User: The target is an archaeal MIP18 family-like domain-containing protein, possibly just one domain of it. What site does my 73-residue minibinder cover?

Target sequence: MPRFDEVGEALSKVISIMHSKSIVELDMVEAVNIDGNSVYVKLRPPENCLCPYPFFLAALAEKRIKKIENVDKVRVDVILKSITHG

Starting binder: NLSPFGNYSVAQHEEAAEAMLRIIEAPDIDAAVARYDPNSPAGKHVHVFRGMLKEDTARDAVERWLEFLRAQR

Computed backbone of the complex, before any changes:
């Protein structure tokens, strides 16, 4: 069963090249839930746009968390508020 | 005003996501990107994110982005 500090360390290594900061430093991590050997993360991007960058970061976060011992399943979701009006 | 993505529509972002998926599968990603006009909506996306399209995680990321875009309609 992975620990929150192990997940937090993995997330701190996910660097946004555009900001030169980790996703933790950017306050992108909205939620972390651990259920047995499954890890669920919700990321909230700092920009209000439809751009793909948060999804690239989410995929990198999944890759790093999957390397943690006793992690079987990882899901990192991007949470965006409705931005259809602009 | 220099915004990388301006106020592109959901449909324009979808076209960019589909372009990215084709580029990820290309034998020469740089050559595939170079065929896009960097001032077009799809071209701006693929030129800006060219480096990330080369990552082994890129396909999964773009597929999830496209799913999100389709849910916005």
């Amino acid at each position: 069963m992975p620990r929150f500090d192990e997940v937090g360390e993995a997330l701190s290594k996910v660097i946004s090249i555009m900001h030169s900061k980790s996703i933790v430093e950017l306050d992108m991590v909205e939620a972390v839930n651990i259920d047995g050997n499954s890890v669920y993360v919700k990321l909230r991007p700092p920009e209000n746009c439809l751009c793909p960058y948060p999804f690239f970061l989410a995929a990198l976060a999944e890759k790093r968390i999957k390397k943690i011992e006793n992690v079987d399943k990882v899901r990192v979701d991007v949470i965006l508020k409705s931005i259809t009006h602009g | 005003n220099l915004s990388p993505f301006g106020n592109y529509s959901v449909a324009q972002h979808e076209e960019a996501a589909e372009a990215m998926l084709r580029i990820i599968e290309a034998p020469d990603i740089d050559a595939a990107v170079a065929r896009y006009d960097p001032n077009s909506p799809a071209g701006k996306h693929v030129h800006v994110f060219r480096g990330m399209l080369k990552e082994d995680t890129a396909r999964d990321a773009v597929e999830r982005w496209l799913e999100f875009l389709r849910a916005q309609r």

Reply: It covers a hydrophobic patch formed by the target's loop residues Leu50 and Cys51 and helical residues Pro52, Tyr53, Phe55 and Phe56, with Glu62 and Lys63 at the edge. Binder helices 4 and 5 supply most of the starting contacts. All structures and binding changes here are computed predictions, unconfirmed by measurement.

User: What does V10K+F68Q do in the first trial?

Reply: Computed binding goes down, so the start remains the parent, the design that new mutations build on. In binder helix 5, Gln68 keeps phenylalanine's contacts with target Phe55 and Leu80 but loses Leu50. In helix 2, Lys10 loses valine's faint touch on that same leucine. Poorer hydrophobic cover may be the cost.

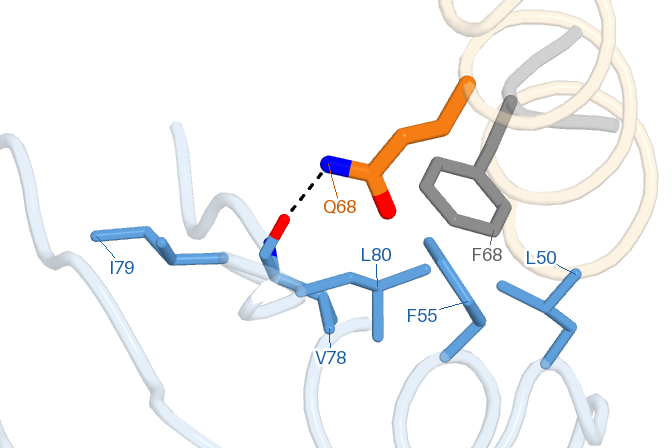
F68Q, with the old side chain gray, the new one orange, and target Leu50, Phe55 and Leu80 blue. Dashes in these pictures mark polar contacts in a single prediction; a bond that most other predictions lack is treated as absent in the text.

User: What about V10I+A61V?

Reply: The pair is predicted to be harmless but no help, and is not kept. Binder Ile10 still only grazes target Leu50, and Val61 in helix 5 meets target Phe55 and Phe56 as alanine does. The added bulk finds no new partners, while binder Val62 and Leu69 lose contacts.

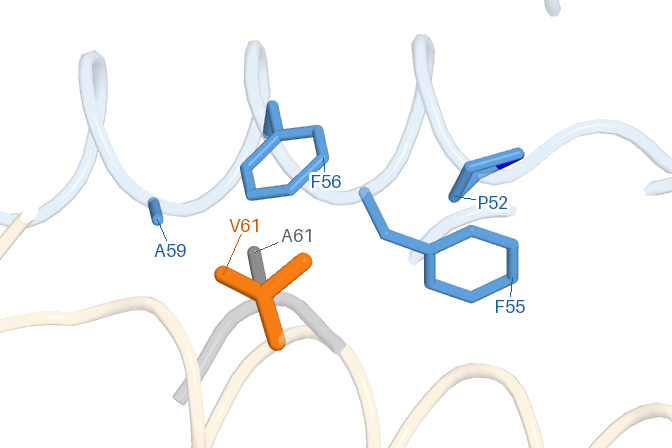
A61V beside target Phe55 and Phe56.

User: And G6M+F49N?

Reply: Computed binding goes up, making this the parent. In binder helix 1, Met6 reaches target Cys49, where glycine offers no side chain, and Leu2 gains target Glu47. In helix 4, Asn49 keeps target Phe56 but gives up phenylalanine's contacts with Pro52 and Tyr53. The helix 1 gains may outweigh that loss, though neither mutation is tested alone.

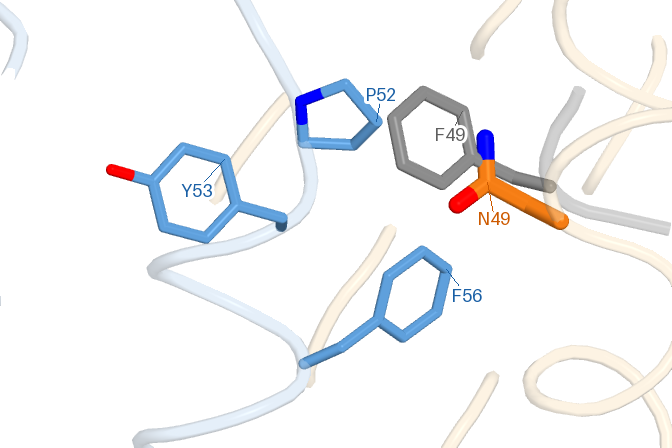
F49N beside target Pro52, Tyr53 and Phe56.

User: How does L53F+E55Q fare?

Reply: The modelled interface deteriorates sharply. Binder Leu53 in helix 4 rests against target Phe56, whereas Phe53 finds no lasting contact, perhaps because its ring fits poorly. In the following loop, Gln55 loses glutamate's marginal contact with target Lys63, along with a negative charge that could attract it.

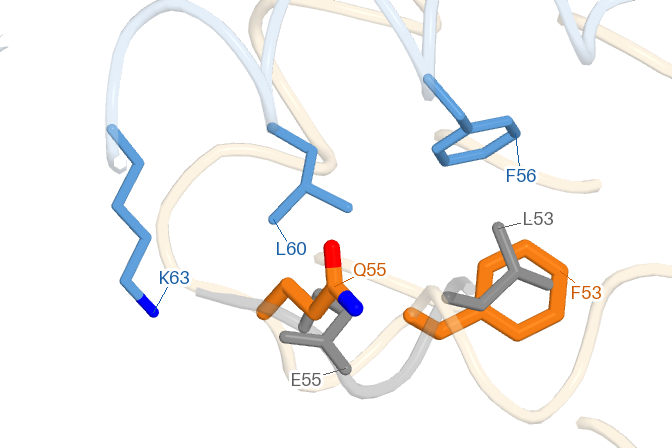
L53F+E55Q near target Phe56, Leu60 and Lys63.

User: What happens with S3E+H13K?

Reply: This design is more likely to bind, by the model, and becomes the parent. In binder helix 2, Lys13 keeps histidine's contact with target Leu50 and adds a hydrogen bond to the Cys49 backbone, which suits a long, flexible donor. Binder Glu3, like serine, has no stable target partner, but either mutation could be responsible.

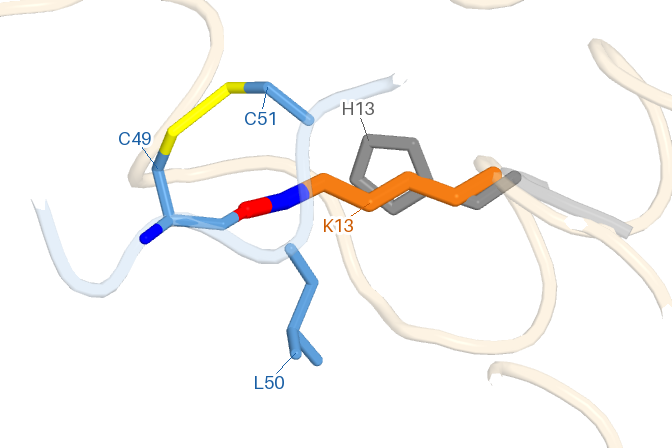
H13K beside target Cys49, Leu50 and Cys51.

User: What does M52V+R64Q do?

Reply: It is predicted to be harmful. Binder Arg64 in helix 5 forms a salt bridge with target Glu62 and a hydrogen bond to the Val76 backbone. Shorter, neutral Gln64 loses both and lies against target Phe55. In helix 4, Val52 keeps target Phe56 but lacks methionine's reach to Leu60. Either loss could matter.

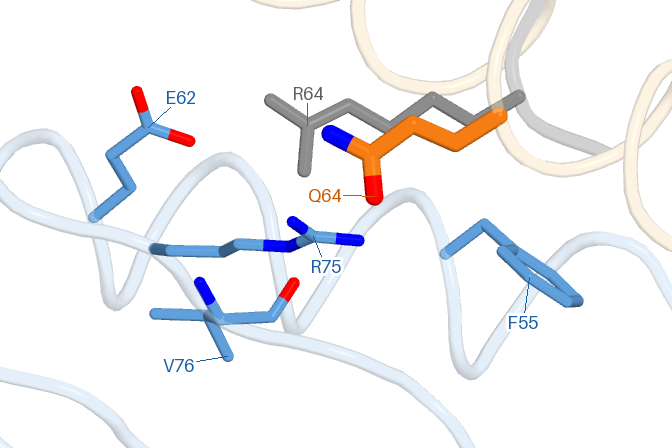
R64Q among target Phe55, Glu62, Arg75 and Val76.

User: And D56P+L69F?

Reply: Computed binding drops steeply. Proline cannot replace the salt bridge from binder loop residue Asp56 to target Lys63, and may also constrain the loop. In helix 5, Phe69 loses leucine's light touch on target Leu50, while binder Lys13 lets go of target Cys49 and Leu50.

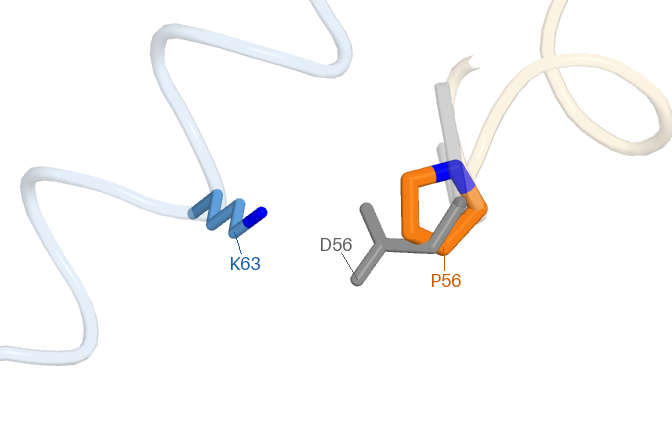
D56P beside target Lys63.

User: How about E3Q+H45N?

Reply: The design is far less likely to bind, by the model. Binder His45 in helix 4 sits against target Pro52, which the smaller Asn45 hardly reaches. Binder position 3 has no steady contact either way, though it loses a charge. These modest contact changes do not explain so large a drop.

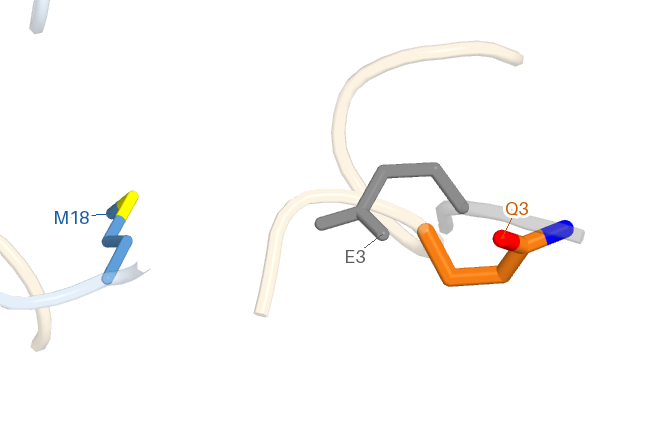
E3Q shown with target Met18.

User: What comes of V10I+K13H?

Reply: Computed binding is essentially unchanged, so the parent stays. Binder His13 keeps target Leu50 but loses the Cys49 hydrogen bond, Ile10 remains peripheral, and binder Phe5 gains target Cys51. This suggests that the lysine's hydrogen bond is dispensable, and cautions against crediting it for the earlier gain.

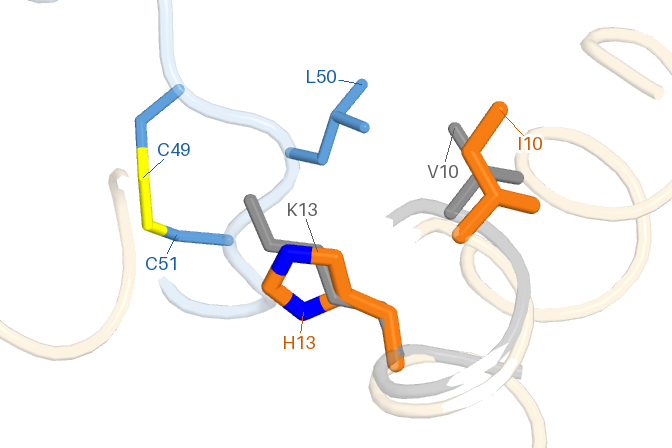
V10I+K13H near target Cys49, Leu50 and Cys51.

User: And K13R+M52L?

Reply: The pair is predicted to be very harmful. Binder Arg13 hydrogen-bonds to the backbone of target Leu50 instead of Cys49, and Leu52 trades target Leu60 for Tyr53. Binder Met6 also loses target Cys49, while Asn49 and Leu53 both lose target Phe56. These conservative swaps seem to disturb packing well beyond their own positions.

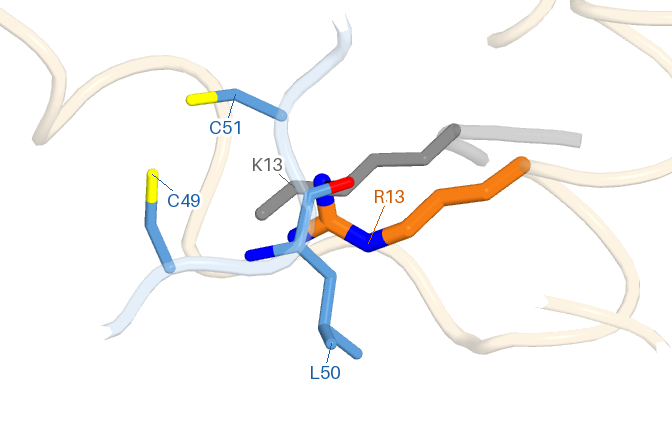
K13R beside target Cys49, Leu50 and Cys51.

User: What does L53N+W65A give?

Reply: Computed binding falls greatly, and the binder cannot be placed reliably, so its new contacts are unknown. In the parent, Trp65 of helix 5 covers target Cys51, Pro52 and Phe55 and hydrogen-bonds to the Leu50 backbone, while binder Leu53 meets target Phe56. Removing both hydrophobic side chains plausibly hollows out the interface.

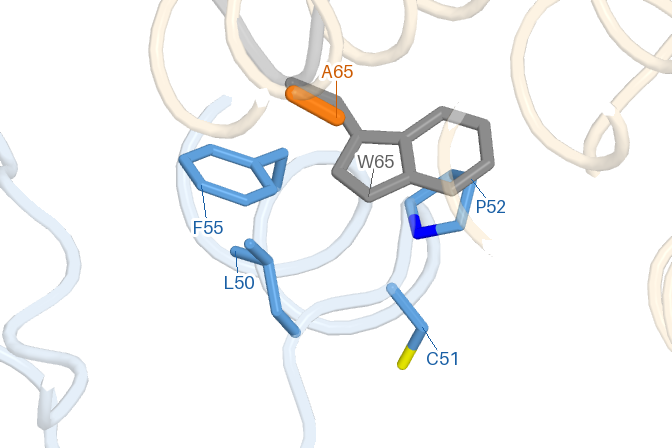
W65A with target Leu50, Cys51, Pro52 and Phe55.

User: How does M52H+F68R fare?

Reply: The modelled interface improves, and this becomes the parent. Binder Arg68 gives up target Leu50 and Leu80 but keeps Phe55 and hydrogen-bonds to the backbone of Val78, in a strand. Arginine can pack with its stem while bonding with its tip. Binder His52 keeps target Phe56 and loses Leu60, which binder Glu55 now touches. The gain belongs to the pair, and comes despite binder Lys13 and Arg64 losing their hydrogen bonds to the target backbone.

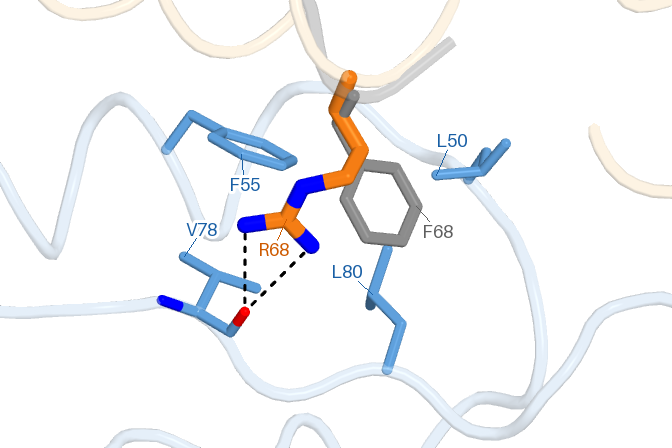
F68R among target Leu50, Phe55, Val78 and Leu80.

User: What about R64L+R68K?

Reply: Computed binding goes down. Binder Lys68 retains target Phe55 and Val78, adding Leu80 and a salt bridge with Asp77. Binder Leu64, however, swaps the bridge to target Glu62 for contact with Phe55. The new charge pair apparently does not make up for the old one.

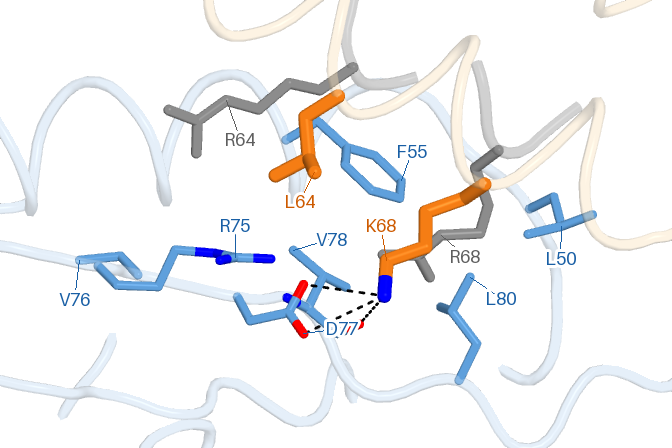
R64L+R68K near target Phe55, Asp77, Val78 and Leu80.

User: And D60A+R64Y?

Reply: By the model, this is less likely to bind. In binder helix 5, Ala60 removes a negative charge close to target Glu62, but Tyr64 forfeits the bridge to that glutamate, instead touching target Phe55 and hydrogen-bonding to Asp77. Binder Ala61 loses Phe55 too. Every Arg64 replacement accompanies a decline, suggesting that its charge matters, though none is isolated.

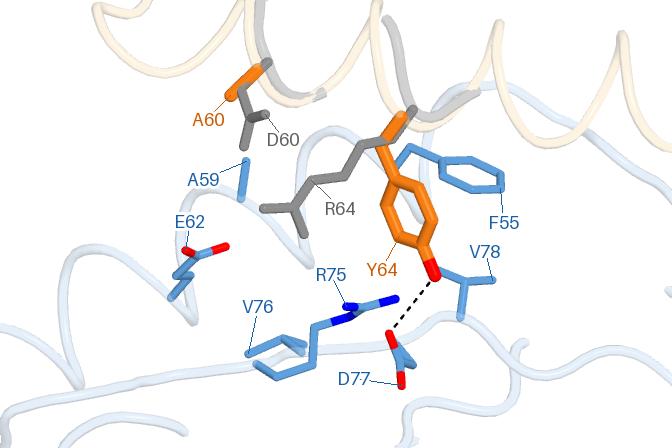
D60A+R64Y near target Phe55, Glu62 and Asp77.

User: What happens with M20H+E55Q?

Reply: The modelled interface deteriorates badly. Binder Met20 reaches from helix 2 to target Phe56, a contact that the more polar histidine loses. Gln55 only skims target Leu60, and binder Lys13 and His45 lose their packing. Both trials containing E55Q fall sharply, but both also remove a Phe56 contact, so the causes remain entangled.

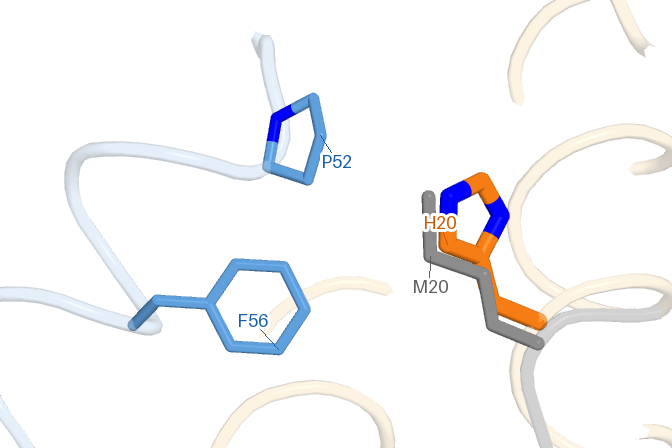
M20H beside target Pro52 and Phe56.

User: How about L2A+A58P?

Reply: Computed binding goes far down. Binder Leu2 spans target Met18, Glu47 and Tyr53, whereas little Ala2 reaches only Met18. Binder Pro58 brushes target Phe56 as alanine does, but neighbouring Thr57 loses target Ala59 and Lys63, perhaps because proline reshapes the start of helix 5.

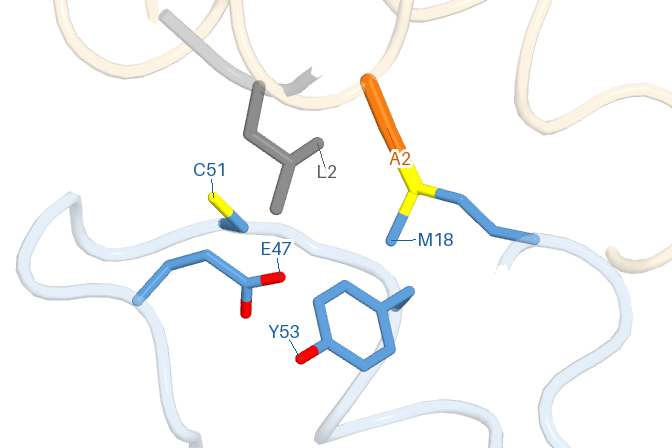
L2A among target Met18, Glu47 and Tyr53.

User: What does H52A+R68F do?

Reply: It is predicted to be harmful. Binder Ala52 still touches target Phe56, albeit with a smaller side chain. Phe68 recovers target Leu50 and Leu80 but cannot make arginine's hydrogen bond to Val78. That bond may be worth more than the extra packing, although losing the histidine could also explain the result.

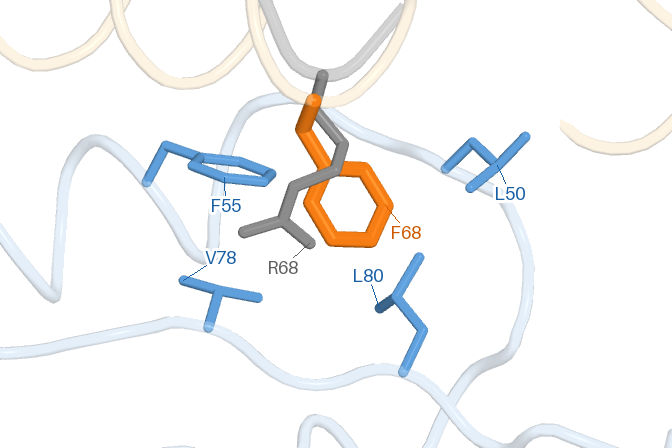
R68F among target Leu50, Phe55, Val78 and Leu80.

User: And W65Q+R68F?

Reply: The design is much less likely to bind, by the model. Binder Gln65 preserves the hydrogen bond to target Leu50 and contacts with Pro52 and Phe55, but loses Cys51. Binder Phe68 meets only target Phe55. The drop exceeds that of the previous trial, which shares R68F, suggesting that tryptophan's broad ring matters beyond its hydrogen bond.

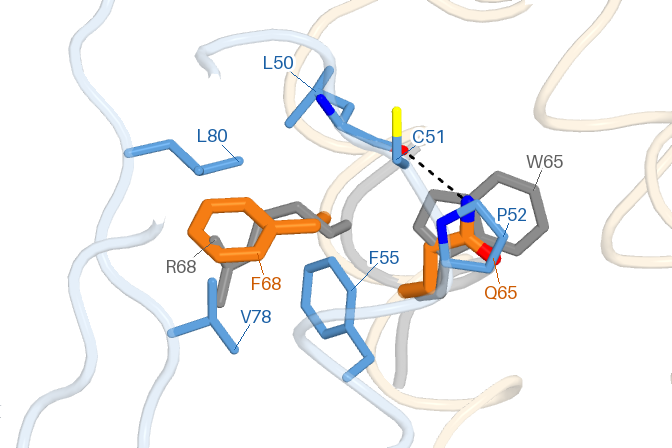
W65Q+R68F near target Leu50, Cys51, Pro52, Phe55 and Val78.

User: What comes of L2V+D60Y?

Reply: Computed binding holds about level, and the parent stays. Binder Val2 keeps leucine's partners and adds target Cys51. Tyr60 replaces the like-charge pairing with a hydrogen bond to target Glu62 and also touches Ala59. Binder Arg64 gains bonds to target Val76 and Asp77, while Ala61 loses target Phe55. The added contacts bring no clear predicted benefit.

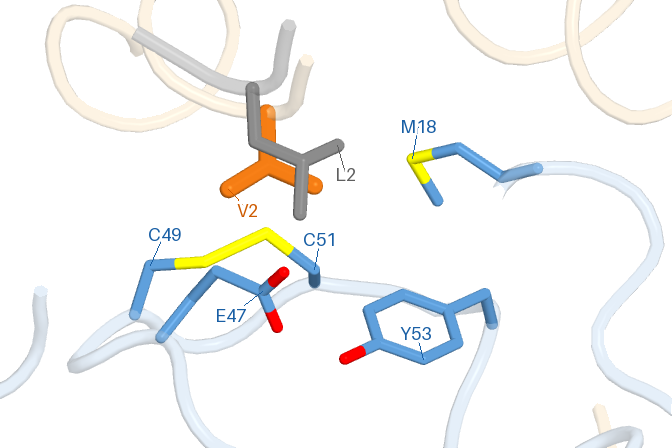
L2V among target Met18, Glu47, Cys51 and Tyr53.

User: Which design is best overall?

Reply: The one carrying G6M+F49N, S3E+H13K and M52H+F68R. Its computed binding is far better than the start's, and its interface is predicted with confidence.

Final binder: NLEPFMNYSVAQKEEAAEAMLRIIEAPDIDAAVARYDPNSPAGKHVHVNRGHLKEDTARDAVERWLERLRAQR

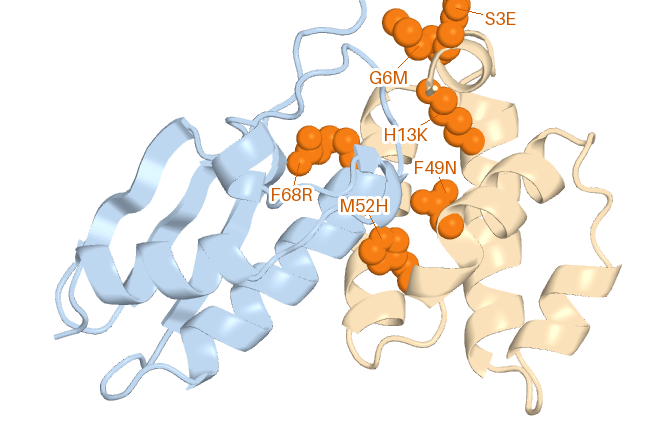
The final complex, with the target pale blue, the binder pale orange and side chains that differ from the start as orange spheres.

User: What does this target want from a binder?

Reply: The predictions favor a well-covered hydrophobic centre with polar partners at its edge, though paired mutations make each position's role an inference. At the centre, they favor a large aromatic, binder Trp65, over target Cys51, Pro52 and Phe55, and nonpolar Met20 and Leu53 against target Phe56. Binder positions 49 and 52 accept polar asparagine and histidine. Nearby, they favor leucine or valine at binder position 2, Met6 against target Cys49, His45 against target Pro52, and lysine or histidine at 13 against target Leu50.

At the edge, they favor binder Asp56 pairing with target Lys63, Arg64 pairing with target Glu62, Arg68 reaching the target's Val78 backbone, and keeping binder Glu3 and Glu55. They argue against shrinking binder Trp65, stripping cover from target Phe56, trading the Glu62 salt bridge for packing, or putting proline at binder positions 56 or 58.